# Side-chain substitutions in an antibody Fv against an endoglucanase CBM2 domain

The target was the CBM2 domain of endoglucanase A from Clostridium longisporum, whose residues carry no prefix: TTTPTDNEKISITSKINDWGGAYQADFTLKNNTSSDINNWSFKIKKNDIVFTNYWDVKITEENGYYVVTPQAWKTTILANSSIVISIQGTGKVISNFEYKFD

The starting Fv, numbered sequentially along its heavy (H:) and light (L:) chains, was: VH: QVQLVESGGGVVRPGRSLRLSCAASGFTISDHWMNWVRQAPGKGLEWVAYIGYLGNLKYYRDSVKGRFTISRDDSKNTLYLQMNSLRTEDTAVYYCARPRQYIYTGGKYEDDKDVWGLGTTVTVSS VL: DIVMTQSPLSLSVTPGEPASISCRSSQSDPDKYGSYYVDWYLQKPGHSPQLLIYLTSNRDSGVPDRFSGSGSGTEYTLKISRVEAEDVGVYYCMQRVLPSITFGQGTKLEIK

The predicted pose of the binder on its target:
Amino acid sequence: TTTPTDNEKISITSKINDWGGAYQADFTLKNNTSSDINNWSFKIKKNDIVFTNYWDVKITEENGYYVVTPQAWKTTILANSSIVISIQGTGKVISNFEYKFD
Amino acid sequence: QVQLVESGGGVVRPGRSLRLSCAASGFTISDHWMNWVRQAPGKGLEWVAYIGYLGNLKYYRDSVKGRFTISRDDSKNTLYLQMNSLRTEDTAVYYCARPRQYIYTGGKYEDDKDVWGLGTTVTVSS
Amino acid sequence: DIVMTQSPLSLSVTPGEPASISCRSSQSDPDKYGSYYVDWYLQKPGHSPQLLIYLTSNRDSGVPDRFSGSGSGTEYTLKISRVEAEDVGVYYCMQRVLPSITFGQGTKLEIK
Repeated sequence: TTTPTDNEKISITSKINDWGGAYQADFTLKNNTSSDINNWSFKIKKNDIVFTNYWDVKITEENGYYVVTPQAWKTTILANSSIVISIQGTGKVISNFEYKFD
Repeated sequence: QVQLVESGGGVVRPGRSLRLSCAASGFTISDHWMNWVRQAPGKGLEWVAYIGYLGNLKYYRDSVKGRFTISRDDSKNTLYLQMNSLRTEDTAVYYCARPRQYIYTGGKYEDDKDVWGLGTTVTVSS
Repeated sequence: DIVMTQSPLSLSVTPGEPASISCRSSQSDPDKYGSYYVDWYLQKPGHSPQLLIYLTSNRDSGVPDRFSGSGSGTEYTLKISRVEAEDVGVYYCMQRVLPSITFGQGTKLEIK
């Protein structure tokens, strides 16, 4: 799906620039609530995706998903505001990502 | 109309510096991977550097690493190549290039074509 | 570093006849999903390079179908089924197994 069921508080969109052998994806995480969100996390279904560089986050693997969590300076999404996370990867052209929240 | 226009080339002595500019029109440079490629007189093409569309991901050919810096100013829609400690083997026409790439935004797909500038000539001679 | 070796370095072709240019990589580097990161460019006399073929076999927009690309492993080929006068210039293969990007030496195509 393009919208995980548990993302009513946070919605995720992506912009992907693909050079055919590498790409960069910007993920915009929007806080749809009237309260600050701290220590957010989300998952991206792994499939055949290979990430090579990323900033402001930590990425681990769990049960067929990449688990994305913030570095200390990126833990807060202010009420009704957004942050942007940038990740680079390699491999085939990627048109979309499949997200999951716990 | 998509266009890339290089400038800043010239004749300099070894050890000097030059800064090349590449003005983009018809597209937003900040959304794209961008390359510098050079061609010495009578020789083939040689990749020099590329920059990722967020501006902080930069890669260089080994022979220019530490001497050349690729950068861009998104407010001016312009790509740069700062060339320090120039050597005679850096003599070439320098091309700015936008490689063919695909952009996916909110389920929409854009196929952005390969585009090259006309080049700017750098001559390093004693 | 990956070296791309082109053959031949020059060729002279009668209009209407086929032409074939090969490019050998010093390192086999198929992506794990079956795609190869080799592109072909044409530089016409007095002009900037233009992309012909990307990812081994895909024609760039507006490139005539008489141009085709193929290859796997260490060997890549550009074919022109019927050479026309406008095809003169220097052809380059390029590998882009990032962060590495390397061009072949070029193949000059002339009309006989």

All structures and outcomes were computed rather than measured, so experiments might show different effects on binding.

## The light-chain loops and neighbouring heavy-chain positions

Trial 1 substituted Y to E at position L:33 and R to H at L:96. The tyrosine had lain against D48, G91 and K92 and hydrogen-bonded to the D48 backbone, while the arginine had bonded to the W19 backbone. With these substitutions, the binder's predicted hold loosened, and the starting design remained the parent, the best so far. No reliable pose emerged, though losing either backbone bond could have contributed.

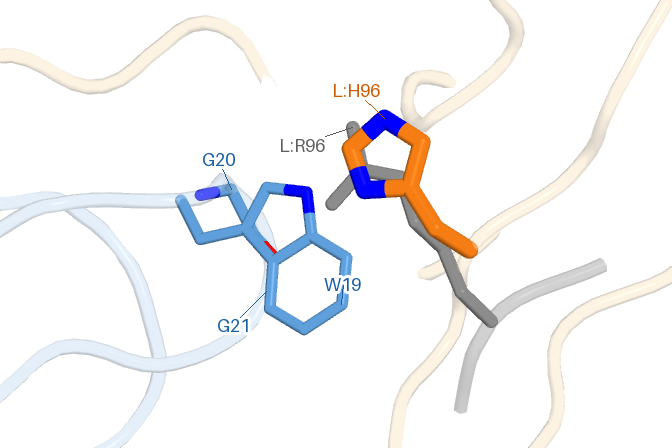
R to H at position L:96 near W19, G20 and G21, with the old side chain gray, the new one orange and target residues blue. Throughout, dashed lines are the polar contacts of just the one model drawn; the description keeps to bonds found in a majority of the models.

Trial 2 combined L to Q at position H:54, which had contacted Q24, with Y to R at L:33 and Y to S at L:37, whose rings had met D48, G91 and K92, and G20 and G21, respectively. Relative to the parent, predicted complex formation seemed unaffected. H:Q54 hydrogen-bonded to S86, perhaps offsetting the new light-chain residues, which only grazed the target.

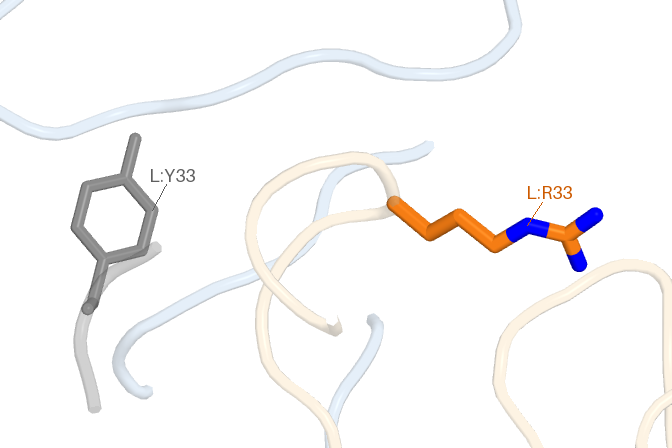
Y to R at position L:33, with the old binder laid onto the new pose.

## CDR-H3, CDR-H2 and the target strands

Trial 3 substituted Y to K at position H:102, whose backbone had paired with that of D18, and T to D at H:105, which had brushed S14 and K15. The prediction flagged a possible slight affinity gain, and this variant became the parent. H:K102 kept the backbone bond, which needs no particular side chain. H:D105 settled against K15, suggesting a benefit from opposite charges, although neither substitution was tested alone.

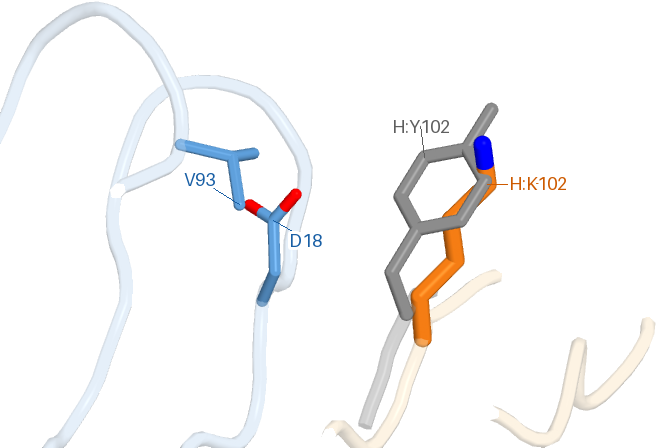
Y to K at position H:102, with D18 and V93.

Trial 4 substituted L to T at position H:54 and Y to S at L:36. The leucine had only skimmed Q24, D26 and S86, and the tyrosine G91 and K92. For this variant, computed affinity stayed about level, and the parent was kept. H:T54 rested on Q24, L:S36 made no lasting contact, and small gains and losses elsewhere apparently cancelled.

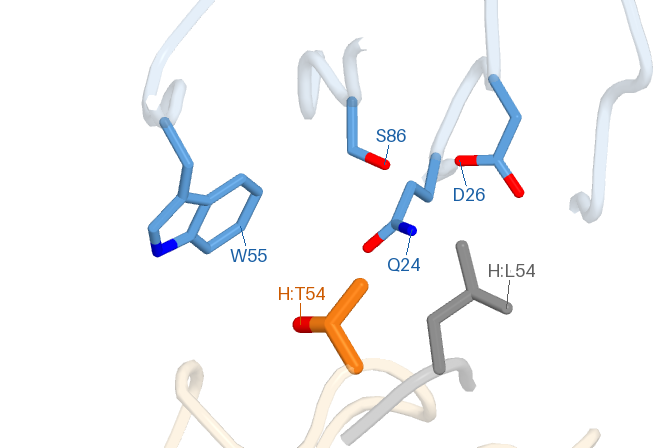
L to T at position H:54, with Q24, D26, W55 and S86.

Trial 5 substituted Y to L at position H:104 and L to W at L:98. The tyrosine had paired with the I16 backbone and covered I16 and V93, while the leucine had touched W19 and A22. With both changes, the modelled hold on the target loosened. The complex could not be placed confidently, so lost aromatic surface and crowding near W19 remained conjectures.

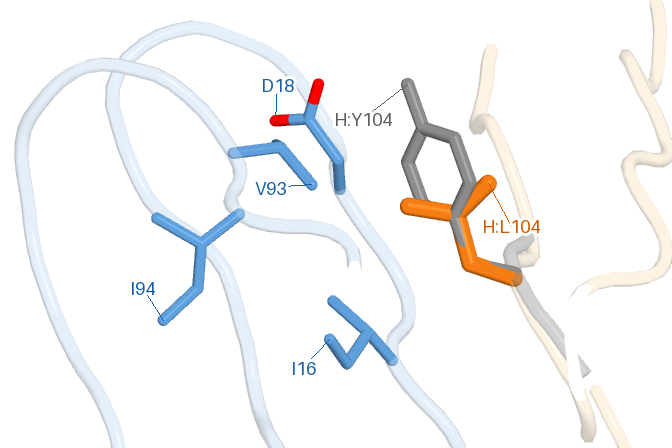
Y to L at position H:104, with I16, D18, V93 and I94.

Trial 6 made the substitutions P to F at position H:99, I to S at H:103 and L to T at L:55, replacing residues that had met W19, K15 and G20, respectively. Relative to the parent, the set seemed to disfavor predicted complex formation. The pose was uncertain. Exchanging two hydrophobic side chains for small polar ones may have cost packing, but no substitution could be singled out.

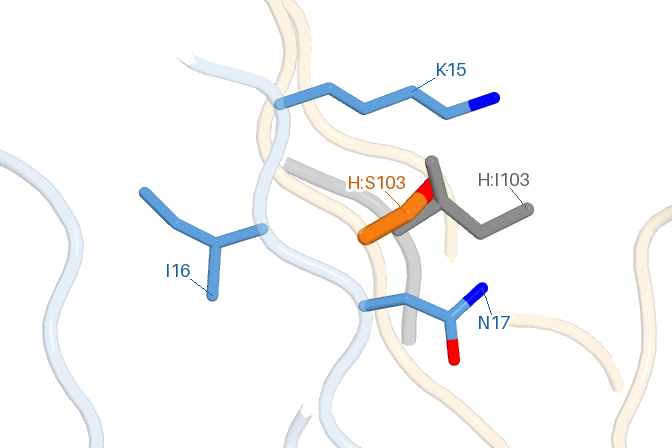
I to S at position H:103, with K15, I16 and N17.

Trial 7 substituted R to H at position H:100, which had scarcely reached W19, and D to T at H:105, which had lain against K15. The prediction flagged a possible affinity loss, with no dependable structure. Removing the charge beside K15 was one plausible cause, and disturbing a role of H:R100 in shaping the loop was another.

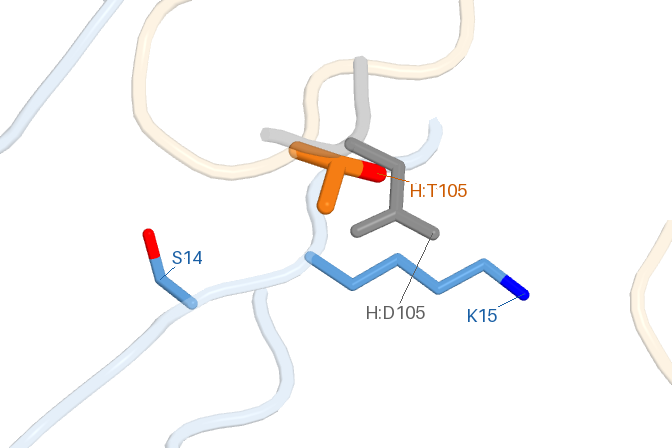
D to T at position H:105, with S14 and K15.

Trial 8 substituted Y to F at position H:53 and P to L at H:99. The tyrosine had spanned N17, Q24 and D26, hydrogen-bonding to the latter two, and the proline had touched W19. Predicted affinity stayed roughly level with that of the parent, which was retained. H:F53 lay over K15, I16 and N17, while H:L99 had no stable target contact. The ring's new packing may have compensated for the lost bonds.

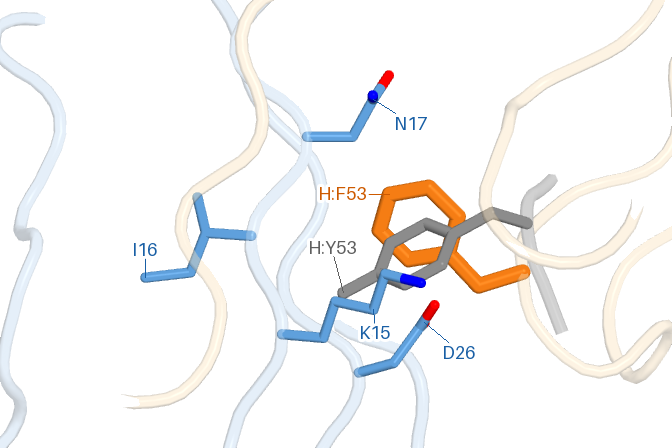
Y to F at position H:53, with K15, I16, N17 and D26 and the old binder laid onto the new pose.

Trial 9 substituted L to I at position H:57, which had grazed N53 and Q88, and G to N at H:106, which had grazed S14. With this pair, the binder's predicted hold tightened, and both were carried forward. H:I57 lay against Q24 and W55, and H:W33 gained hydrogen bonds to N17, whereas H:N106 found no steady partner. The branching of isoleucine may have suited this surface better, although replacing glycine could also have stiffened CDR-H3.

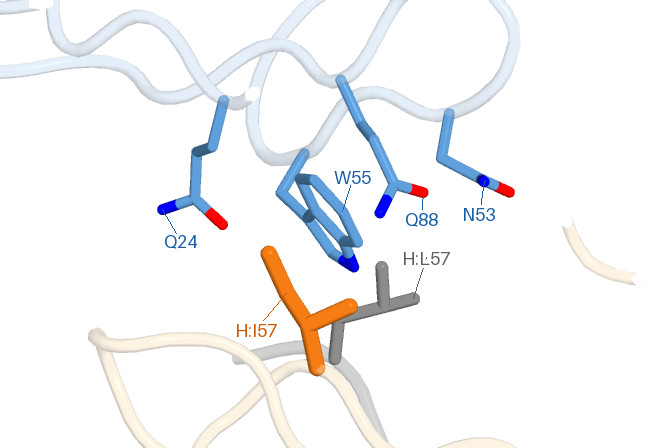
L to I at position H:57, with Q24, N53, W55 and Q88.

Trial 10 paired Y to F at position H:53, which had covered N17, Q24 and D26 and bonded to D26, with L to S at H:54, a marginal neighbour of Q24, D26 and S86. Modelled complex formation seemed unaffected, and the parent stood. H:F53 kept the ring contacts and reached K15, and H:S54 bonded to Q24, possibly balancing the lost bonds between H:W33 and N17.

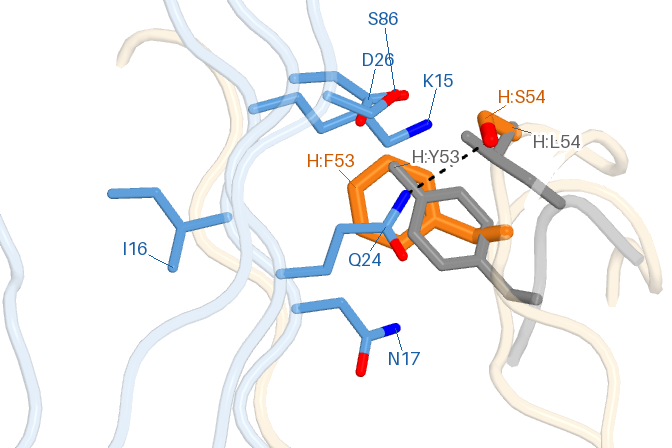
Y to F at position H:53 and L to S at H:54, with K15, N17, Q24, D26 and S86.

Trial 11 substituted I to M at position H:103, Y to N at H:104 and I to F at L:101. H:I103 had lightly touched K15 through N17, H:Y104 had paired with the I16 backbone and covered I16 and S95, and L:I101 had met W19. The prediction flagged a possible large affinity loss and gave no trustworthy pose. As in trial 5, removal of the H:104 ring coincided with added bulk beside W19, and either could have been responsible.

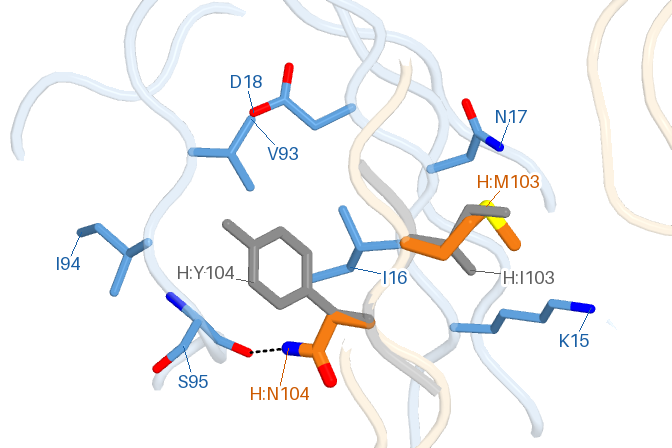
Y to N at position H:104 and I to M at H:103, with K15 through D18 and V93 through S95.

Trial 12 combined Y to F at position H:53 with D to A at H:112 and P to V at L:30. Only the tyrosine had steadily engaged the target, at N17, Q24 and D26. For this variant, predicted affinity rose slightly, making it the parent. H:F53 retained that packing without the D26 hydrogen bond, and the other two positions still lacked steady contacts. The hydroxyl appeared dispensable, but the contacts did not explain the gain.

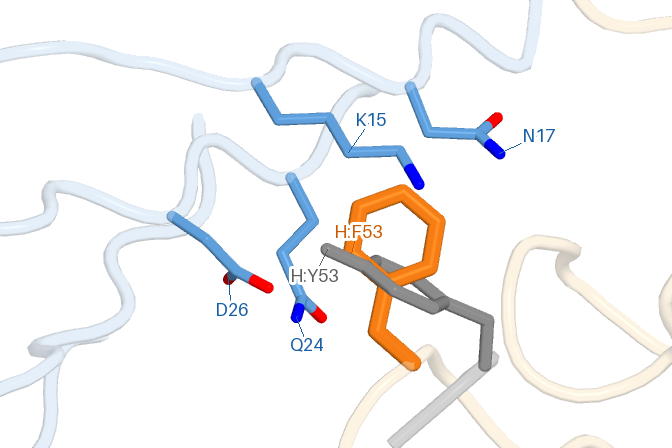
Y to F at position H:53, with K15, N17, Q24 and D26.

## The residues around N17 and W19

Trial 13 made a single substitution, W to N at position H:33, where the indole had lain across N17, W19 and Q24. With it, the binder's computed hold loosened. H:N33 hydrogen-bonded to N17 and still touched W19, but no longer reached Q24. A small polar group apparently could not replace the broad aromatic surface.

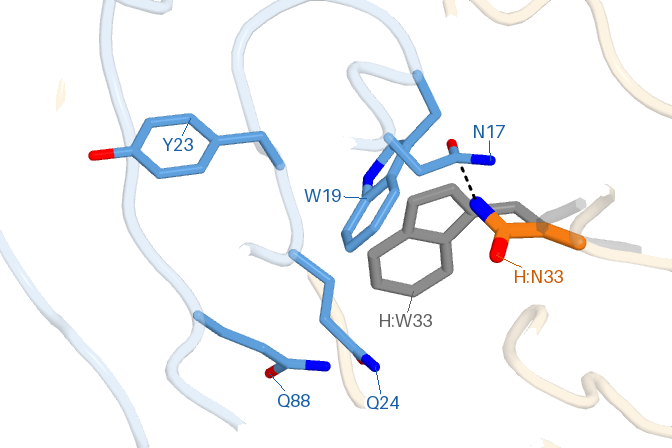
W to N at position H:33, with N17, W19, Y23, Q24 and Q88.

Trial 14 substituted W to Y at position H:33, replacing the same indole, and Q to N at H:101, which had touched and hydrogen-bonded to N17. The pair seemed to leave predicted complex formation unaffected and was not adopted. H:Y33 covered N17, W19 and Q24 and bonded to Q24, while H:N101 kept the N17 bond. Both replacements probably preserved the chemistry that mattered.

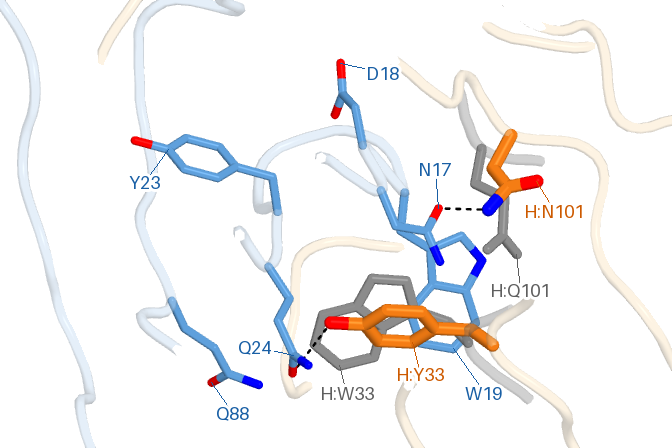
W to Y at position H:33 and Q to N at H:101, with N17, D18, W19 and Q24.

Trial 15 substituted F to Y at position H:53, which had covered N17, Q24 and D26, and Q to G at H:101, the amide partner of N17. The prediction flagged a possible affinity loss. H:Y53 regained the D26 bond, but H:G101 merely brushed D18 and W19, and H:W33 lost its packing against N17 and Q24. Since exchanging the two rings had accompanied little change before, glycine was the likelier cause.

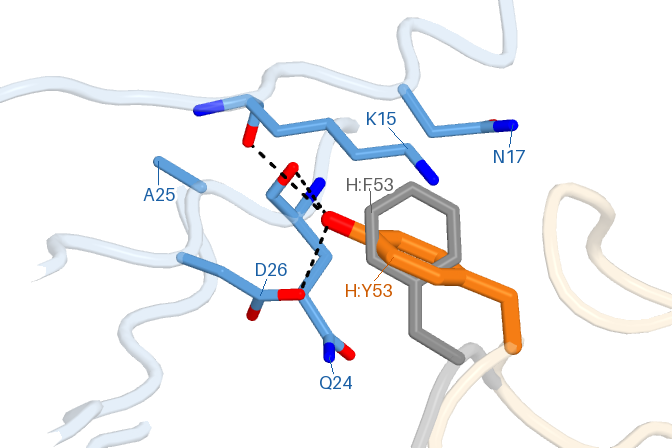
F to Y at position H:53, with K15, N17, Q24, A25 and D26.

Trial 16 substituted P to F at position H:99, D to Y at H:105 and L to N at L:98, which had contacted W19, K15 and A22, respectively. Expected affinity stayed about level, leaving the parent in place. H:F99 made no persistent contact, H:Y105 lay along K15, and L:N98 touched W19 and hydrogen-bonded to Q88. These contacts may have masked losses, but phenylalanine at H:99 and an uncharged H:105 seemed tolerable in this combination.

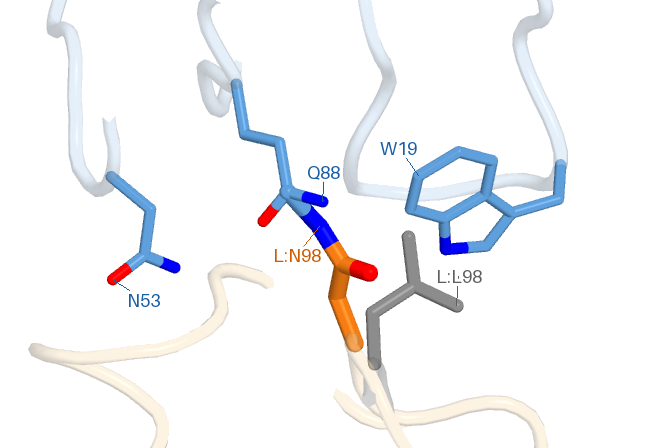
L to N at position L:98, with W19, N53 and Q88 and the old binder laid onto the new pose.

Trial 17 substituted W to K at position H:33 and I to T at L:101. Both old residues had bordered W19, and the tryptophan also N17 and Q24. With these changes, the predicted hold loosened greatly. No credible pose was found, but a charged and a polar side chain would presumably make poorer surroundings for the W19 indole.

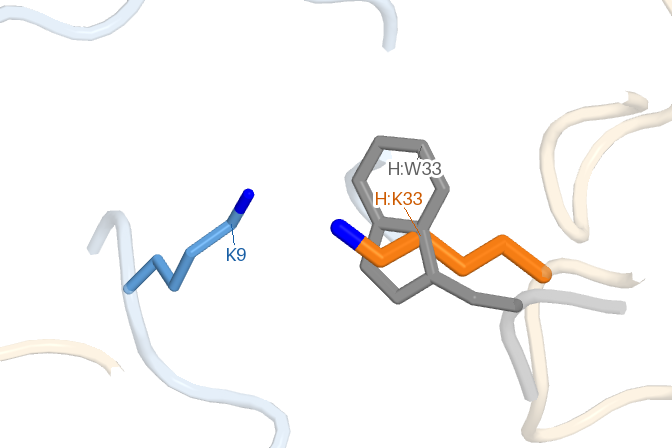
W to K at position H:33, with K9 and the old binder laid onto the new pose.

Trial 18 substituted only P to V at position H:99, which had rested against W19. Relative to the parent, it seemed to favor predicted complex formation strongly, and it was carried forward. Valine itself made no steady target contact. Elsewhere, H:D31 gained a backbone hydrogen bond to K15, L:Y37 met G20 and L:L98 met Y23, while other contacts lapsed, including the bond from H:Q101 to N17. The benefit was probably indirect, perhaps a reseating of the loops. The larger leucine and phenylalanine had brought no such gain, though neither was tried alone.

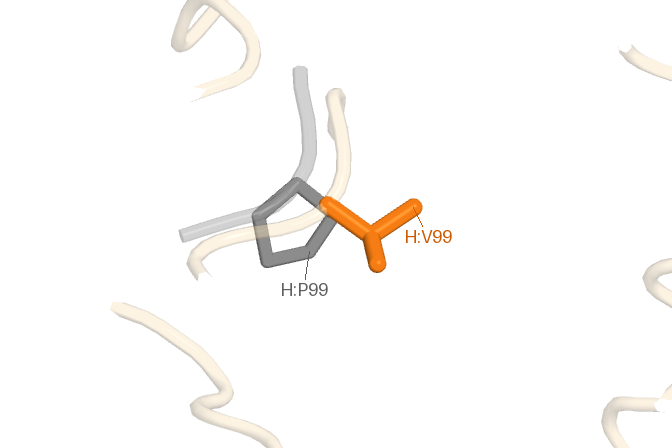
P to V at position H:99, with the old binder laid onto the new pose.

Trial 19 substituted F to E at position H:53, Y to K at L:37 and L to I at L:98. The phenylalanine had covered K15 through N17, the tyrosine G20, and the leucine W19, A22, Y23 and Q88. The prediction flagged a possible large affinity loss. The pose shifted, with L:K37 bonding to the G21 backbone and L:I98 keeping all its partners but Y23. H:E53 lay near the like-charged D26, so repulsion and lost ring packing were likely contributors.

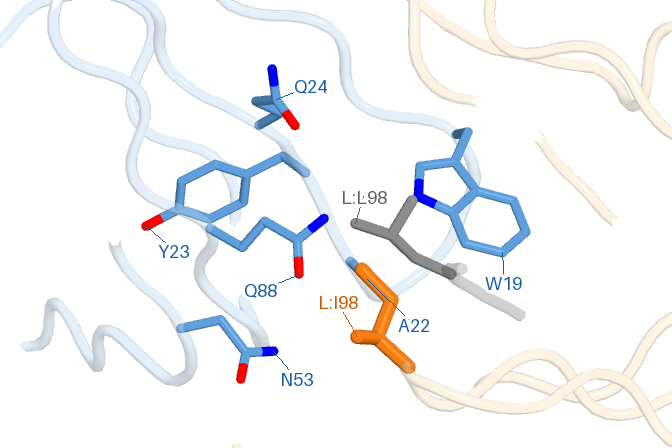
L to I at position L:98, with W19, A22, Y23 and Q88.

## The interface as a whole

The best design came from trial 18 and was predicted to bind far better than the start, with a confidently modelled interface. It carried the new residues H:F53, H:I57, H:V99, H:K102, H:D105, H:N106, H:A112 and L:V30.

Its sequence was: VH: QVQLVESGGGVVRPGRSLRLSCAASGFTISDHWMNWVRQAPGKGLEWVAYIGFLGNIKYYRDSVKGRFTISRDDSKNTLYLQMNSLRTEDTAVYYCARVRQKIYDNGKYEDAKDVWGLGTTVTVSS VL: DIVMTQSPLSLSVTPGEPASISCRSSQSDVDKYGSYYVDWYLQKPGHSPQLLIYLTSNRDSGVPDRFSGSGSGTEYTLKISRVEAEDVGVYYCMQRVLPSITFGQGTKLEIK

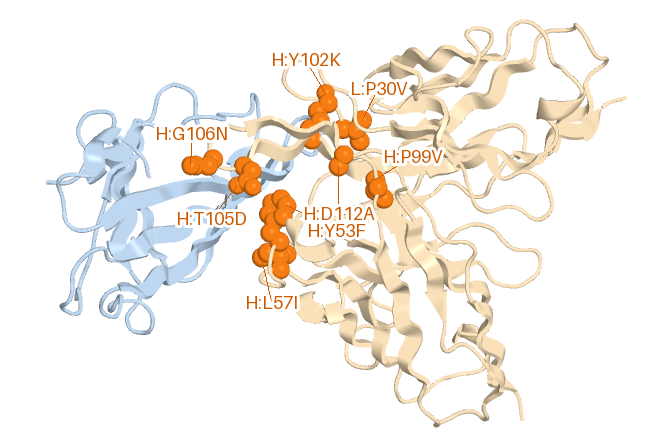
The final complex, with the target pale blue, the binder pale orange and side chains that differ from the start as orange spheres.

The predictions favored a binder that surrounded W19 with H:W33, H:Y50, L:R96, L:L98 and L:I101, and paired the backbone of H:102, H:104 and H:106 with D18, I16 and S14. They favored aromatic rings at H:33 (tryptophan or tyrosine) and H:53 (phenylalanine or tyrosine), and probably tyrosine at H:104, over I16, V93 and S95. Valine at H:99 gave the clearest individual gain. Isoleucine at H:57, an amide at H:101 and aspartate at H:105, which joined H:D31 in salt-bridging K15, had support only from combined substitutions.

The predictions argued against small polar or charged residues at H:33. Less certainly, because other changes accompanied them, they also disfavored an acid at H:53 near D26, glycine at H:101, loss of the H:104 ring, and bulky aromatics at L:98 or L:101 beside W19.